# Mutating a minibinder against a Streptomyces protein tyrosine phosphatase

The target is a protein tyrosine phosphatase from an unclassified Streptomyces.

Target sequence: MNDLRFRLASDTDLPAVVRLRDHAARWMLARGVTGQWRPGELDAEPFRKIMESGELWLAEKADAIVGAWELWWEDEDAWGPRSSSAGYVHRLMVDHAEVPPGTGRRLLRAAERRVAGTGRELVRLDCLAANARLNAYYLAVGYRAVGVKEGKPQPDGSSKSFTLLEKSVRAGGETASFR

Starting binder sequence: SDNFPDDDEWRRLSDRELQIILRRLVESIDNEPVFVVLLFALLPGRISAESFERLLALVRRGASEDEIRDFLRRSARGVSDEIIDLMAEVLANR

Predicted starting complex, target first:
């Protein structure tokens, strides 16, 4: 898909971002992906807050919003305090009805280019440790698993753990070409 | 845990991607949380969460290569004998 445009969101985009989030949540439930997102779970306010402290990015196809992601400049809840300069990718999502397979990778690549463009060295993200396909996805596109954050035990006896993954995005440099 | 870049169809790992993950599995043998994630990433959609926990219990108890191989053959679907043999070898020597 070669006609995607990427831009920062404005306040007027937030209703569309909420709809995109709800669509992605319904898409997950329809495919049996539970324990992730729920429709109606978020309103505009969490996204508005990120526009103030970080960046909310949109992907457009023919003037329609078909994807989004957030960039945070810190993530103490998941990664603790860090001295390394990194961009943290959150809420990366696509409108699966409107875009072909592989579009999410294009958004992730755009996020990586943006982080590099800010002069930062790393892109960081996390995913459920129990989601084998998503872990394999990030490993296949060049991320390294560098830790696991253990979650709290749940009332049903389960415990959610999150894989911490990072990728070097230095301008002009090679990713993971050391040794 | 809030990024879903995904397509309707989760992509199968290529042979090259499997080799990368297998190499990192060996390199991560002393980092238990990362080792578990890499091991699970080799088996997307091929093993239940319950069976994966049983696999980990076998590895943690020092089960033999044969025990691990036999368990993988019973519990993992659509995984070639070559990958199962390699996994059993790596896991038994952990």
């Amino acid at each position: 898909m070669n006609d995607l445009r990427f831009r920062l969101a404005s306040d007027t985009d937030l209703p569309a971002v909420v709809r995109l989030r709800d669509h992605a949540a319904r898409w997950m439930l329809a495919r049996g992906v539970t324990g992730q997102w729920r429709p109606g779970e978020l309103d505009a306010e969490p996204f508005r807050k990120i526009m103030e402290s970080g960046e909310l990015w949109l992907a457009e196809k023919a003037d329609a919003i078909v994807g989004a992601w957030e960039l945070w400049w810190e993530d103490e809840d998941a990664w603790g305090p860090r001295s390394s300069s990194a961009g943290y990718v959150h809420r990366l999502m696509v409108d699966h009805a409107e875009v072909p397979p592989g579009t999410g990778r294009r958004l992730l690549r755009a996020a990586e280019r943006r982080v590099a463009g800010t002069g930062r060295e790393l892109v960081r993200l996390d995913c459920l440790a129990a989601n084998a396909r998503l872990n394999a996805y990030y490993l296949a596109v060049g991320y390294r698993a560098v830790g696991v954050k253990e979650g709290k035990p749940q009332p049903d006896g389960s415990s959610k753990s999150f894989t911490l993954l990072e990728k070097s995005v230095r301008a002009g440099g090679e990713t993971a070409s050391f040794r | 845990s809030d990024n879903f870049p995904d397509d309707d169809e989760w992509r199968r790992l290529s042979d090259r991607e499997l080799q990368i993950i297998l190499r990192r599995l060996v390199e991560s043998i002393d980092n238990e949380p990362v080792f578990v994630v890499l091991l699970f990433a080799l088996l997307p959609g091929r093993i239940s969460a319950e069976s994966f926990e049983r696999l980990l219990a076998l590895v943690r108890r020092g089960a033999s290569e044969d025990e691990i191989r036999d368990f993988l053959r019973r519990s993992a679907r659509g995984v070639s004998d070559e990958i199962i043999d390699l996994m059993a070898e790596v896991l038994a020597n952990r």

Every structure and effect on binding described here is a computed estimate, plausible perhaps, but not measured.

## Arginine 11 to tyrosine, valine 34 to isoleucine, alanine 41 to lysine

With Tyr11 in the binder's N-terminal loop and Ile34 and Lys41 in its second helix, this variant ranks lower than the start. Neither sequence can be placed reliably on the target, so there are no contacts to explain the difference. The start remains the working design.

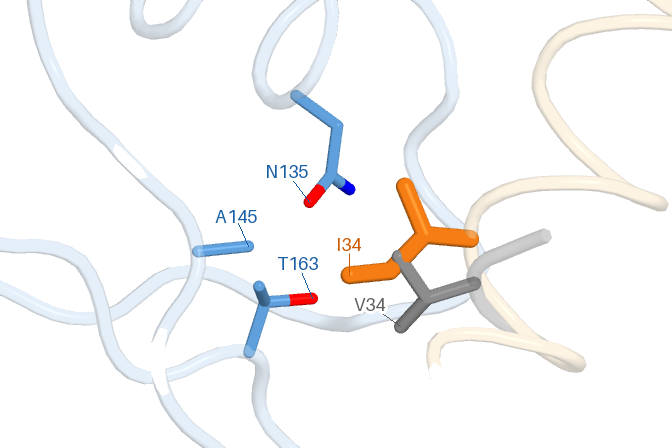
Valine 34 to isoleucine, with the old binder overlaid on the new pose, showing the old side chain in gray, the new in orange, and target Asn135, Ala145 and Thr163 in blue. The close-ups each come from a single predicted structure, whose polar contacts are dashed; the discussion ignores those that don't recur across predictions.

## Phenylalanine 4 to tyrosine, aspartate 8 to glutamate, tryptophan 10 to leucine

Tyr4, Glu8 and Leu10, all in the binder's N-terminal loop, together come out ahead in the prediction and are carried forward. The binder now has a defined position. Its Tyr4 lies against target Met28 and Trp37, good partners for an aromatic ring, and forms a backbone-to-backbone hydrogen bond with target Leu92. Binder Glu8 rests on target Pro101, while Leu10 meets target Arg133 and Leu134 and hydrogen-bonds to that arginine through its backbone.

The loop seems to have found a largely nonpolar surface to follow, though no single mutation can take the credit.

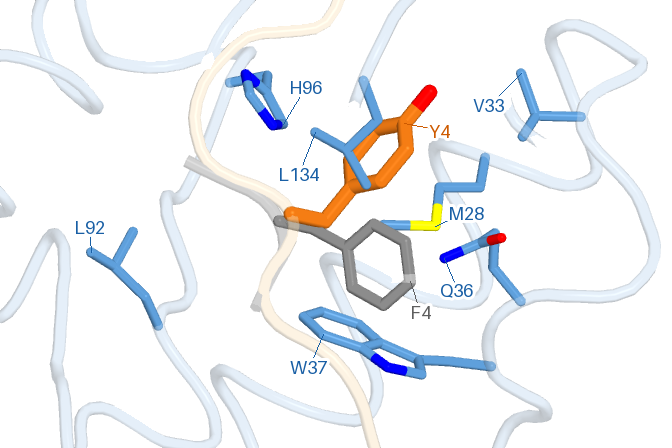
Phenylalanine 4 to tyrosine, with target Met28, Trp37 and Leu92 among the residues drawn.

## Glutamate 9 to leucine

Leucine at loop position 9 is disfavored by the calculation, so Glu9 stays. The glutamate sits against target Tyr137, and once it is replaced the binder's placement becomes uncertain. Leucine might look a natural neighbor for an aromatic ring, but this single mutation suggests that the site prefers glutamate's reach or charged tip.

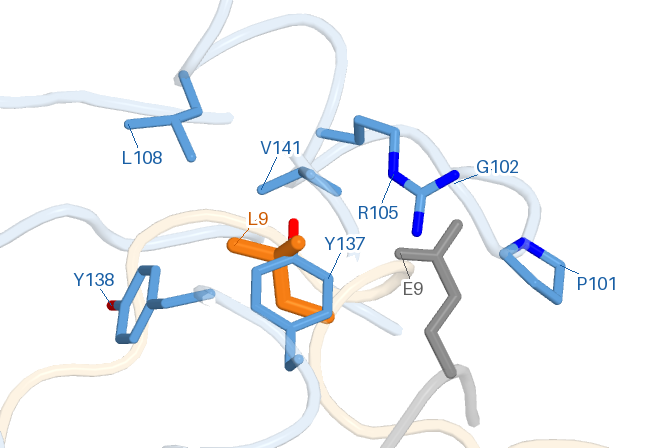
Glutamate 9 to leucine, overlaid on the earlier pose, with target Gly102, Arg105 and Tyr137.

## Tyrosine 4 to leucine, isoleucine 21 to valine

The variant with Leu4 in the loop and Val21 in the first helix ranks far lower and is dropped. In the working design, Tyr4 covers target Met28 and Trp37, and Ile21 reaches target Ala136 and Leu139. The variant has no dependable docking arrangement. Both replacements are hydrophobic but smaller, so either could leave a surface poorly filled.

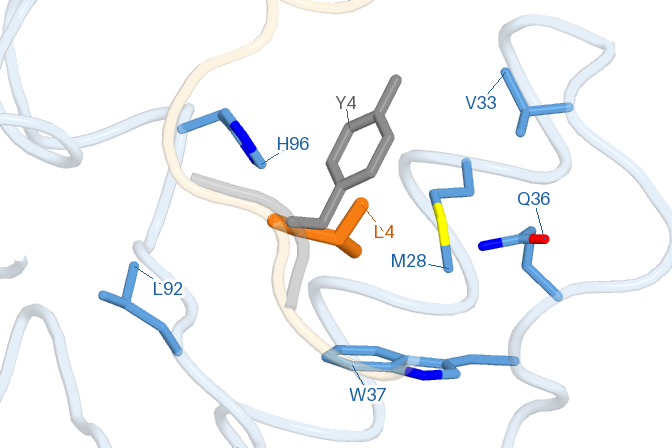
Tyrosine 4 to leucine, shown with target Met28, Val33 and Trp37.

## Asparagine 3 to glutamate, arginine 12 to leucine, leucine 72 to isoleucine

Combining Glu3 and Leu12 in the loop with Ile72 in the fourth helix puts the binder behind in the prediction, and none is kept. Binder Asn3 hydrogen-bonds to the backbone of target Val89, Arg91 and Leu92, whereas Arg12 only grazes target Arg133 and Leu72 has no consistent target partner. Position 3 has the most to lose, but the variant is too uncertainly placed to show which change matters.

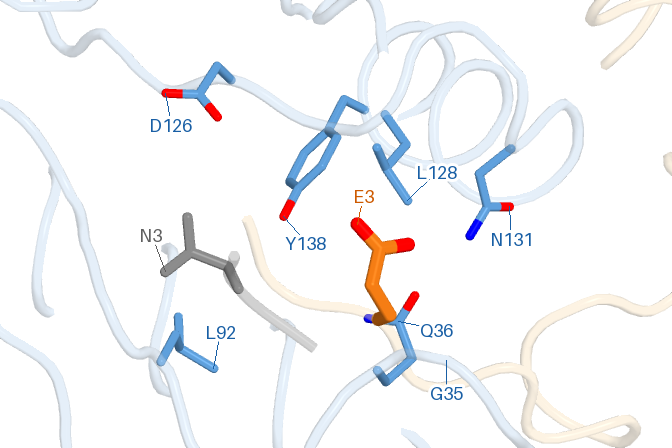
Asparagine 3 to glutamate, overlaid on the earlier pose, with target Gln36, Leu92 and Asp126.

## Aspartate 2 to glutamine, asparagine 3 to glutamate, aspartate 7 to glutamate

A design with Gln2, Glu3 and Glu7 in its loop is expected to be a much weaker binder, and the working design stands. Binder Asp2 lies near the like charge of target Asp126, so neutralizing it looks reasonable. However, the variant also alters the hydrogen-bonding Asn3, as well as Asp7, which touches target Trp27 and forms a salt bridge with target Arg31. No convincing complex emerges, and the three effects cannot be separated.

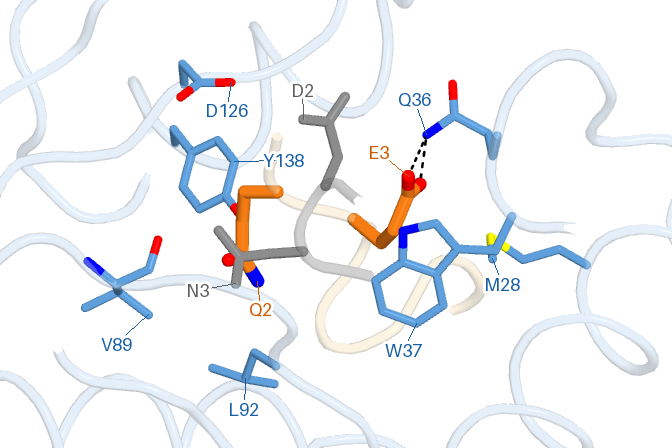
Asparagine 3 to glutamate and aspartate 2 to glutamine, with target Val89, Leu92 and Asp126.

## Asparagine 3 to glutamate, aspartate 7 to glutamate, phenylalanine 40 to histidine

With Glu3 and Glu7 joined by His40 in the second helix, the variant ranks far higher and becomes the working design. Binder Glu3 still touches target Leu92 but gives up the asparagine's hydrogen bonds, and Glu7 has no lasting target contact. Where binder Phe40 covered target Ala130 and Ala132, the smaller, more polar histidine meets only Ala132.

Elsewhere, binder Tyr4 loses target Trp37 and its hydrogen bond to target Leu92, and Pro5 leaves target Gly104. In exchange, binder Arg24 gains target Arg144, and Val37 gains target Ala129. The helices may be seated better, though these contacts hardly explain so large a gain. Since both glutamates also appear in the previous variant, their effect has to be read together with positions 2 and 40.

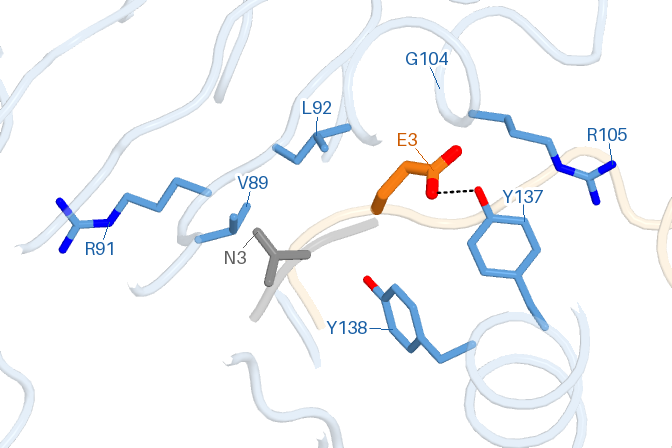
Asparagine 3 to glutamate, with target Val89, Arg91 and Leu92.

## Glutamate 3 to leucine, glutamate 9 to aspartate, proline 33 to alanine

The calculation strongly disfavors the combination of Leu3, Asp9 and Ala33, which is set aside. In the working design, Glu3 contacts target Leu92, Glu9 now leans on target Arg105, and Pro33 in the second helix meets target Val148. The variant cannot be positioned with any certainty. Aspartate keeps the charge at position 9 but may fall short of its partner, and losing proline could loosen the local backbone.

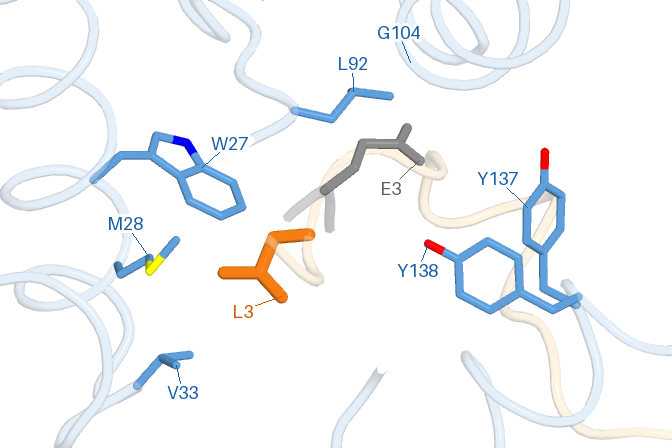
Glutamate 3 to leucine, with target Leu92, Tyr137 and Tyr138.

## Glutamate 9 to leucine, alanine 41 to leucine

Leucines at positions 9 and 41 come out far behind in the prediction and are not retained. Binder residue 9 moves from target Arg105 to Arg133, now offering no negative charge to its arginine neighbor. Binder residue 41 moves from target Asn135 and Ala136 to Ala132 and Asn135, perhaps because leucine does not fit where alanine does.

Some contacts appear, including binder Glu7 with target Trp27, while others vanish, including binder Leu10 with target Arg133 and binder Glu17 with target Ala140. Leu9 is already unfavorable alone in the earlier background, so Leu41's share is unclear.

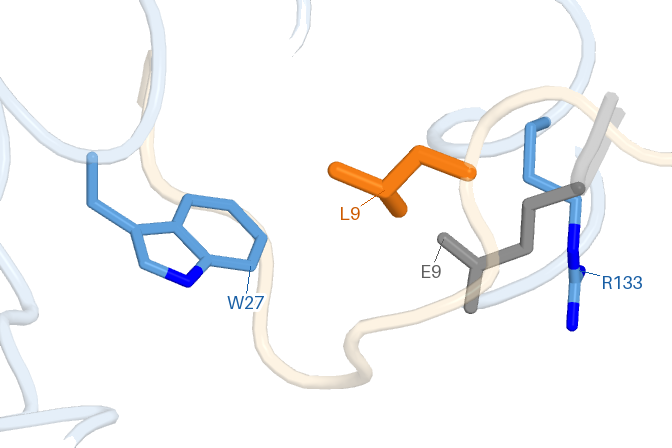
Glutamate 9 to leucine, with the old binder overlaid on the new pose beside target Trp27 and Arg133.

## Tyrosine 4 to phenylalanine, leucine 38 to arginine, alanine 41 to valine

Carrying Phe4, Arg38 and Val41, the binder ranks far lower, leaving the working design unchanged. There, Tyr4 nestles against target Trp27, Met28 and Val33, Leu38 meets target Leu139, and Ala41 faces target Asn135 and Ala136. The variant removes a hydroxyl, brings a charge to a nonpolar contact and puts a beta-branched residue in a helix. Any of these might explain why it finds no reliable placement.

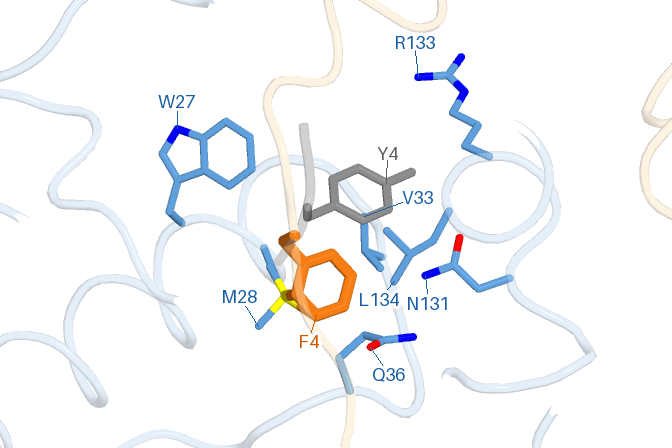
Tyrosine 4 to phenylalanine, with target Trp27, Met28 and Val33.

## Tyrosine 4 to phenylalanine, alanine 41 to methionine

Pairing Phe4 with Met41 is expected to give a much weaker binder, so neither is adopted. The complex again becomes uncertain, this time with binder Leu38 intact. Methionine may crowd target Asn135 and Ala136, or the binder's tyrosine hydroxyl may matter, although no hydrogen bond to it is seen.

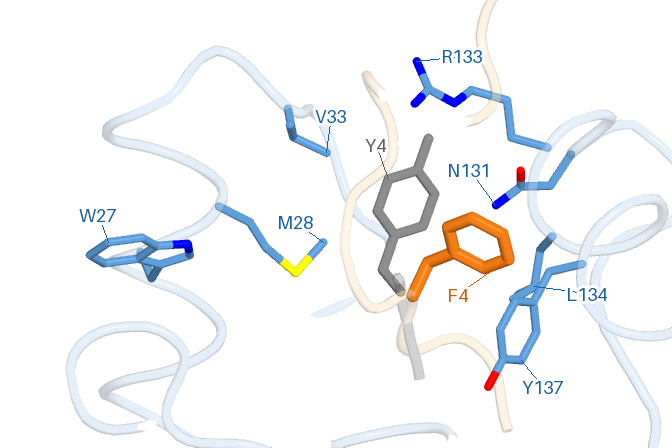
Tyrosine 4 to phenylalanine, with target Trp27, Met28, Leu134 and Tyr137.

## Tyrosine 4 to aspartate, proline 5 to aspartate

Aspartates at loop positions 4 and 5 are heavily disfavored by the calculation and discarded. Binder Asp4 merely brushes target Trp27, abandoning most of the patch that tyrosine covered. Binder Pro5 lay against target Tyr137, whereas Asp5 meets target Pro101 and hydrogen-bonds to the backbone of target Gly102.

The binder shifts, separating its Asp2 from target His90 and Arg91 and its Val37 from target Ala129. The new hydrogen bond apparently cannot make up for trading two rings for small charged groups on a hydrophobic surface.

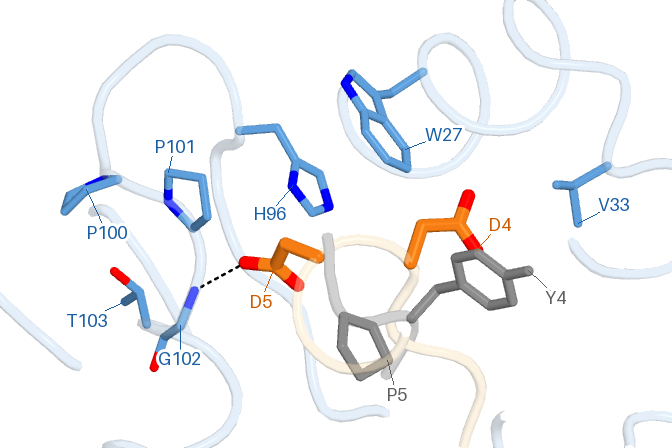
Tyrosine 4 to aspartate and proline 5 to aspartate, with target Trp27, Pro101 and Gly102.

## Valine 37 to glutamine, histidine 40 to valine, alanine 41 to threonine

With Gln37, Val40 and Thr41 along one face of the second helix, the variant falls far behind in the prediction and goes no further. In the working design, Val37 fits among target Ala129, Asn135 and Thr163, His40 touches target Ala132, and Ala41 lies on target Asn135 and Ala136. A longer polar side chain and two new beta-branched ones could disturb this close fit, but there is no trustworthy model of the variant complex to check.

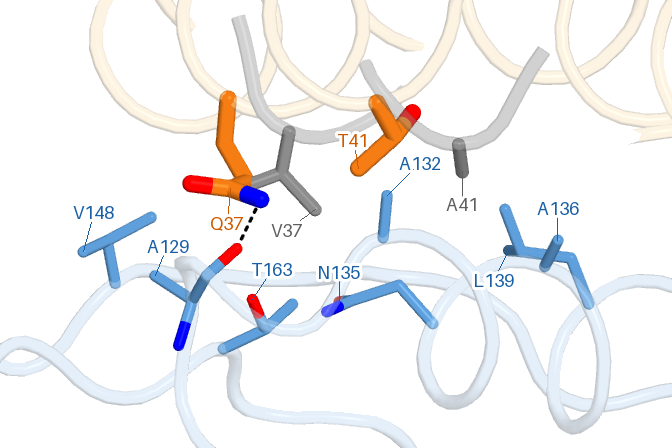
Valine 37 to glutamine and alanine 41 to threonine, with target Asn135, Ala136 and Thr163.

## Glutamate 3 to threonine, leucine 13 to asparagine, arginine 16 to glutamine

The variant bearing Thr3, Asn13 and Gln16 ranks far below the working design, which is retained. In the binder's loop, Glu3 contacts target Leu92 and Leu13 contacts target Ala136, while Arg16 in its first helix has no regular target partner. After mutation the docking is unresolved. Losing Leu13's nonpolar contact is one plausible cause, and shortening residue 3 is another.

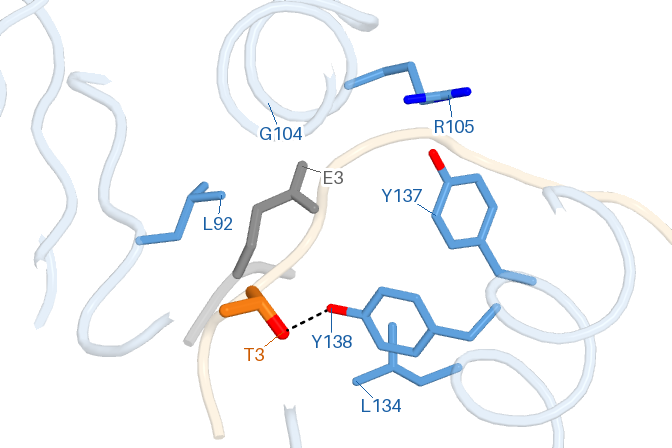
Glutamate 3 to threonine, with target Leu92, Arg105 and Tyr138.

## Proline 44 to alanine

Alanine at position 44, in the loop after the second helix, is favored by the calculation and enters the working design. It touches target Ala132 and Arg133, just as proline did. Elsewhere, binder Asp2 loses target His90 and Arg91, and Glu17 loses target Ala140. The gain belongs to this one mutation, yet the contacts do not explain it. Lifting proline's backbone restraint may let the loop settle more comfortably.

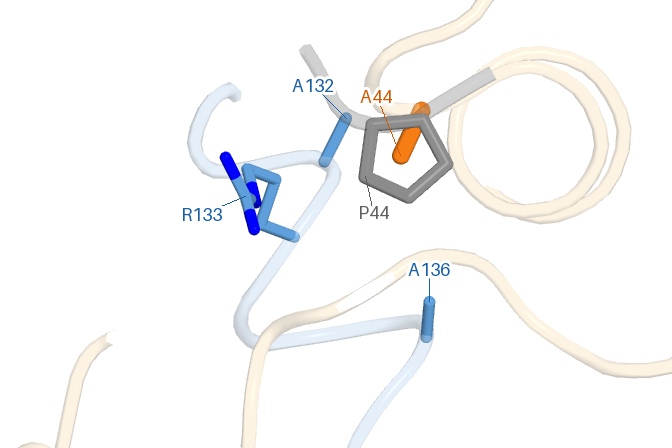
Proline 44 to alanine, with target Ala132, Arg133 and Ala136.

## Arginine 12 to leucine, leucine 38 to asparagine

Leu12 in the loop and Asn38 in the second helix come out ahead in the prediction, and both are kept. Residue 12 makes no persistent target contact before or after. Binder Leu38 pressed against target Leu139, whereas Asn38 only skims target Leu139 and Ala145.

The gains lie elsewhere: binder Leu13 and Glu17 reach target Ala140, and Ile21 reaches target Ala136, although Val37 loses target Ala129. The first helix may be settling closer, through either mutation or both.

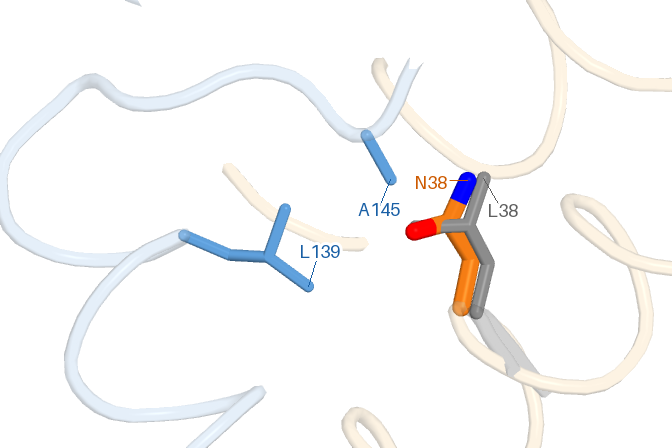
Leucine 38 to asparagine, with target Leu139 and Ala145.

## The resulting design and what the target wants

This last variant is the best overall and ranks far above the start, with a confidently predicted interface. It carries the new residues Glu3, Tyr4, Glu7, Glu8, Leu10, Leu12, Asn38, His40 and Ala44.

Final binder sequence: SDEYPDEEELRLLSDRELQIILRRLVESIDNEPVFVVNLHALLAGRISAESFERLLALVRRGASEDEIRDFLRRSARGVSDEIIDLMAEVLANR

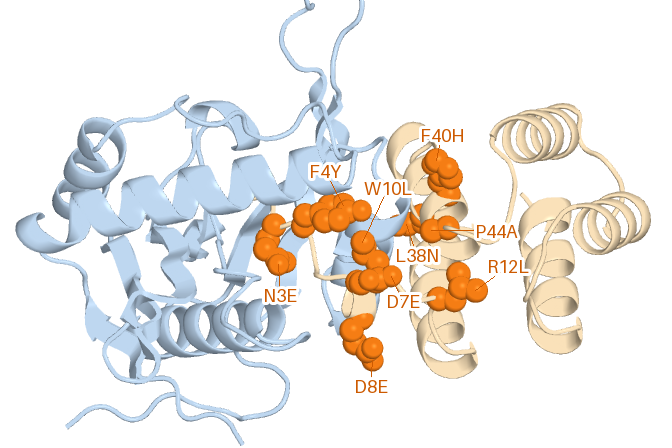
The whole final complex, with the target in pale blue, the binder in pale orange and side chains that differ from the start as orange spheres.

The predictions favor an N-terminal loop that mixes nonpolar anchors with polar contacts. The anchors are Tyr4 on target Trp27, Met28 and Val33, Pro5 on target Leu134 and Tyr137, and Leu10 on target Arg133. Glutamate is preferred over leucine at position 9, which ends up beside target Gly102 and Tyr137, and is accommodated at positions 3 and 8. Binder Ser1, Asp2 and Asp6 add hydrogen bonds to target Asp126, Gln36 and the Gly102 backbone, respectively.

Further along, the calculation favors close, mostly nonpolar packing against the target helix spanning Ala132 to Ala140. The binder supplies aliphatic side chains at 13, 21 and 37, histidine at 40, and small alanines at 41 and 44. Its Arg24, Pro33 and Val34 extend the interface onto the target strand from Arg144 to Val148.

The predictions argue against replacing Tyr4, making positions 4 and 5 acidic, putting polar residues at 13 or 37, or enlarging Ala41, although each of these cautions rests on variants with several mutations at once.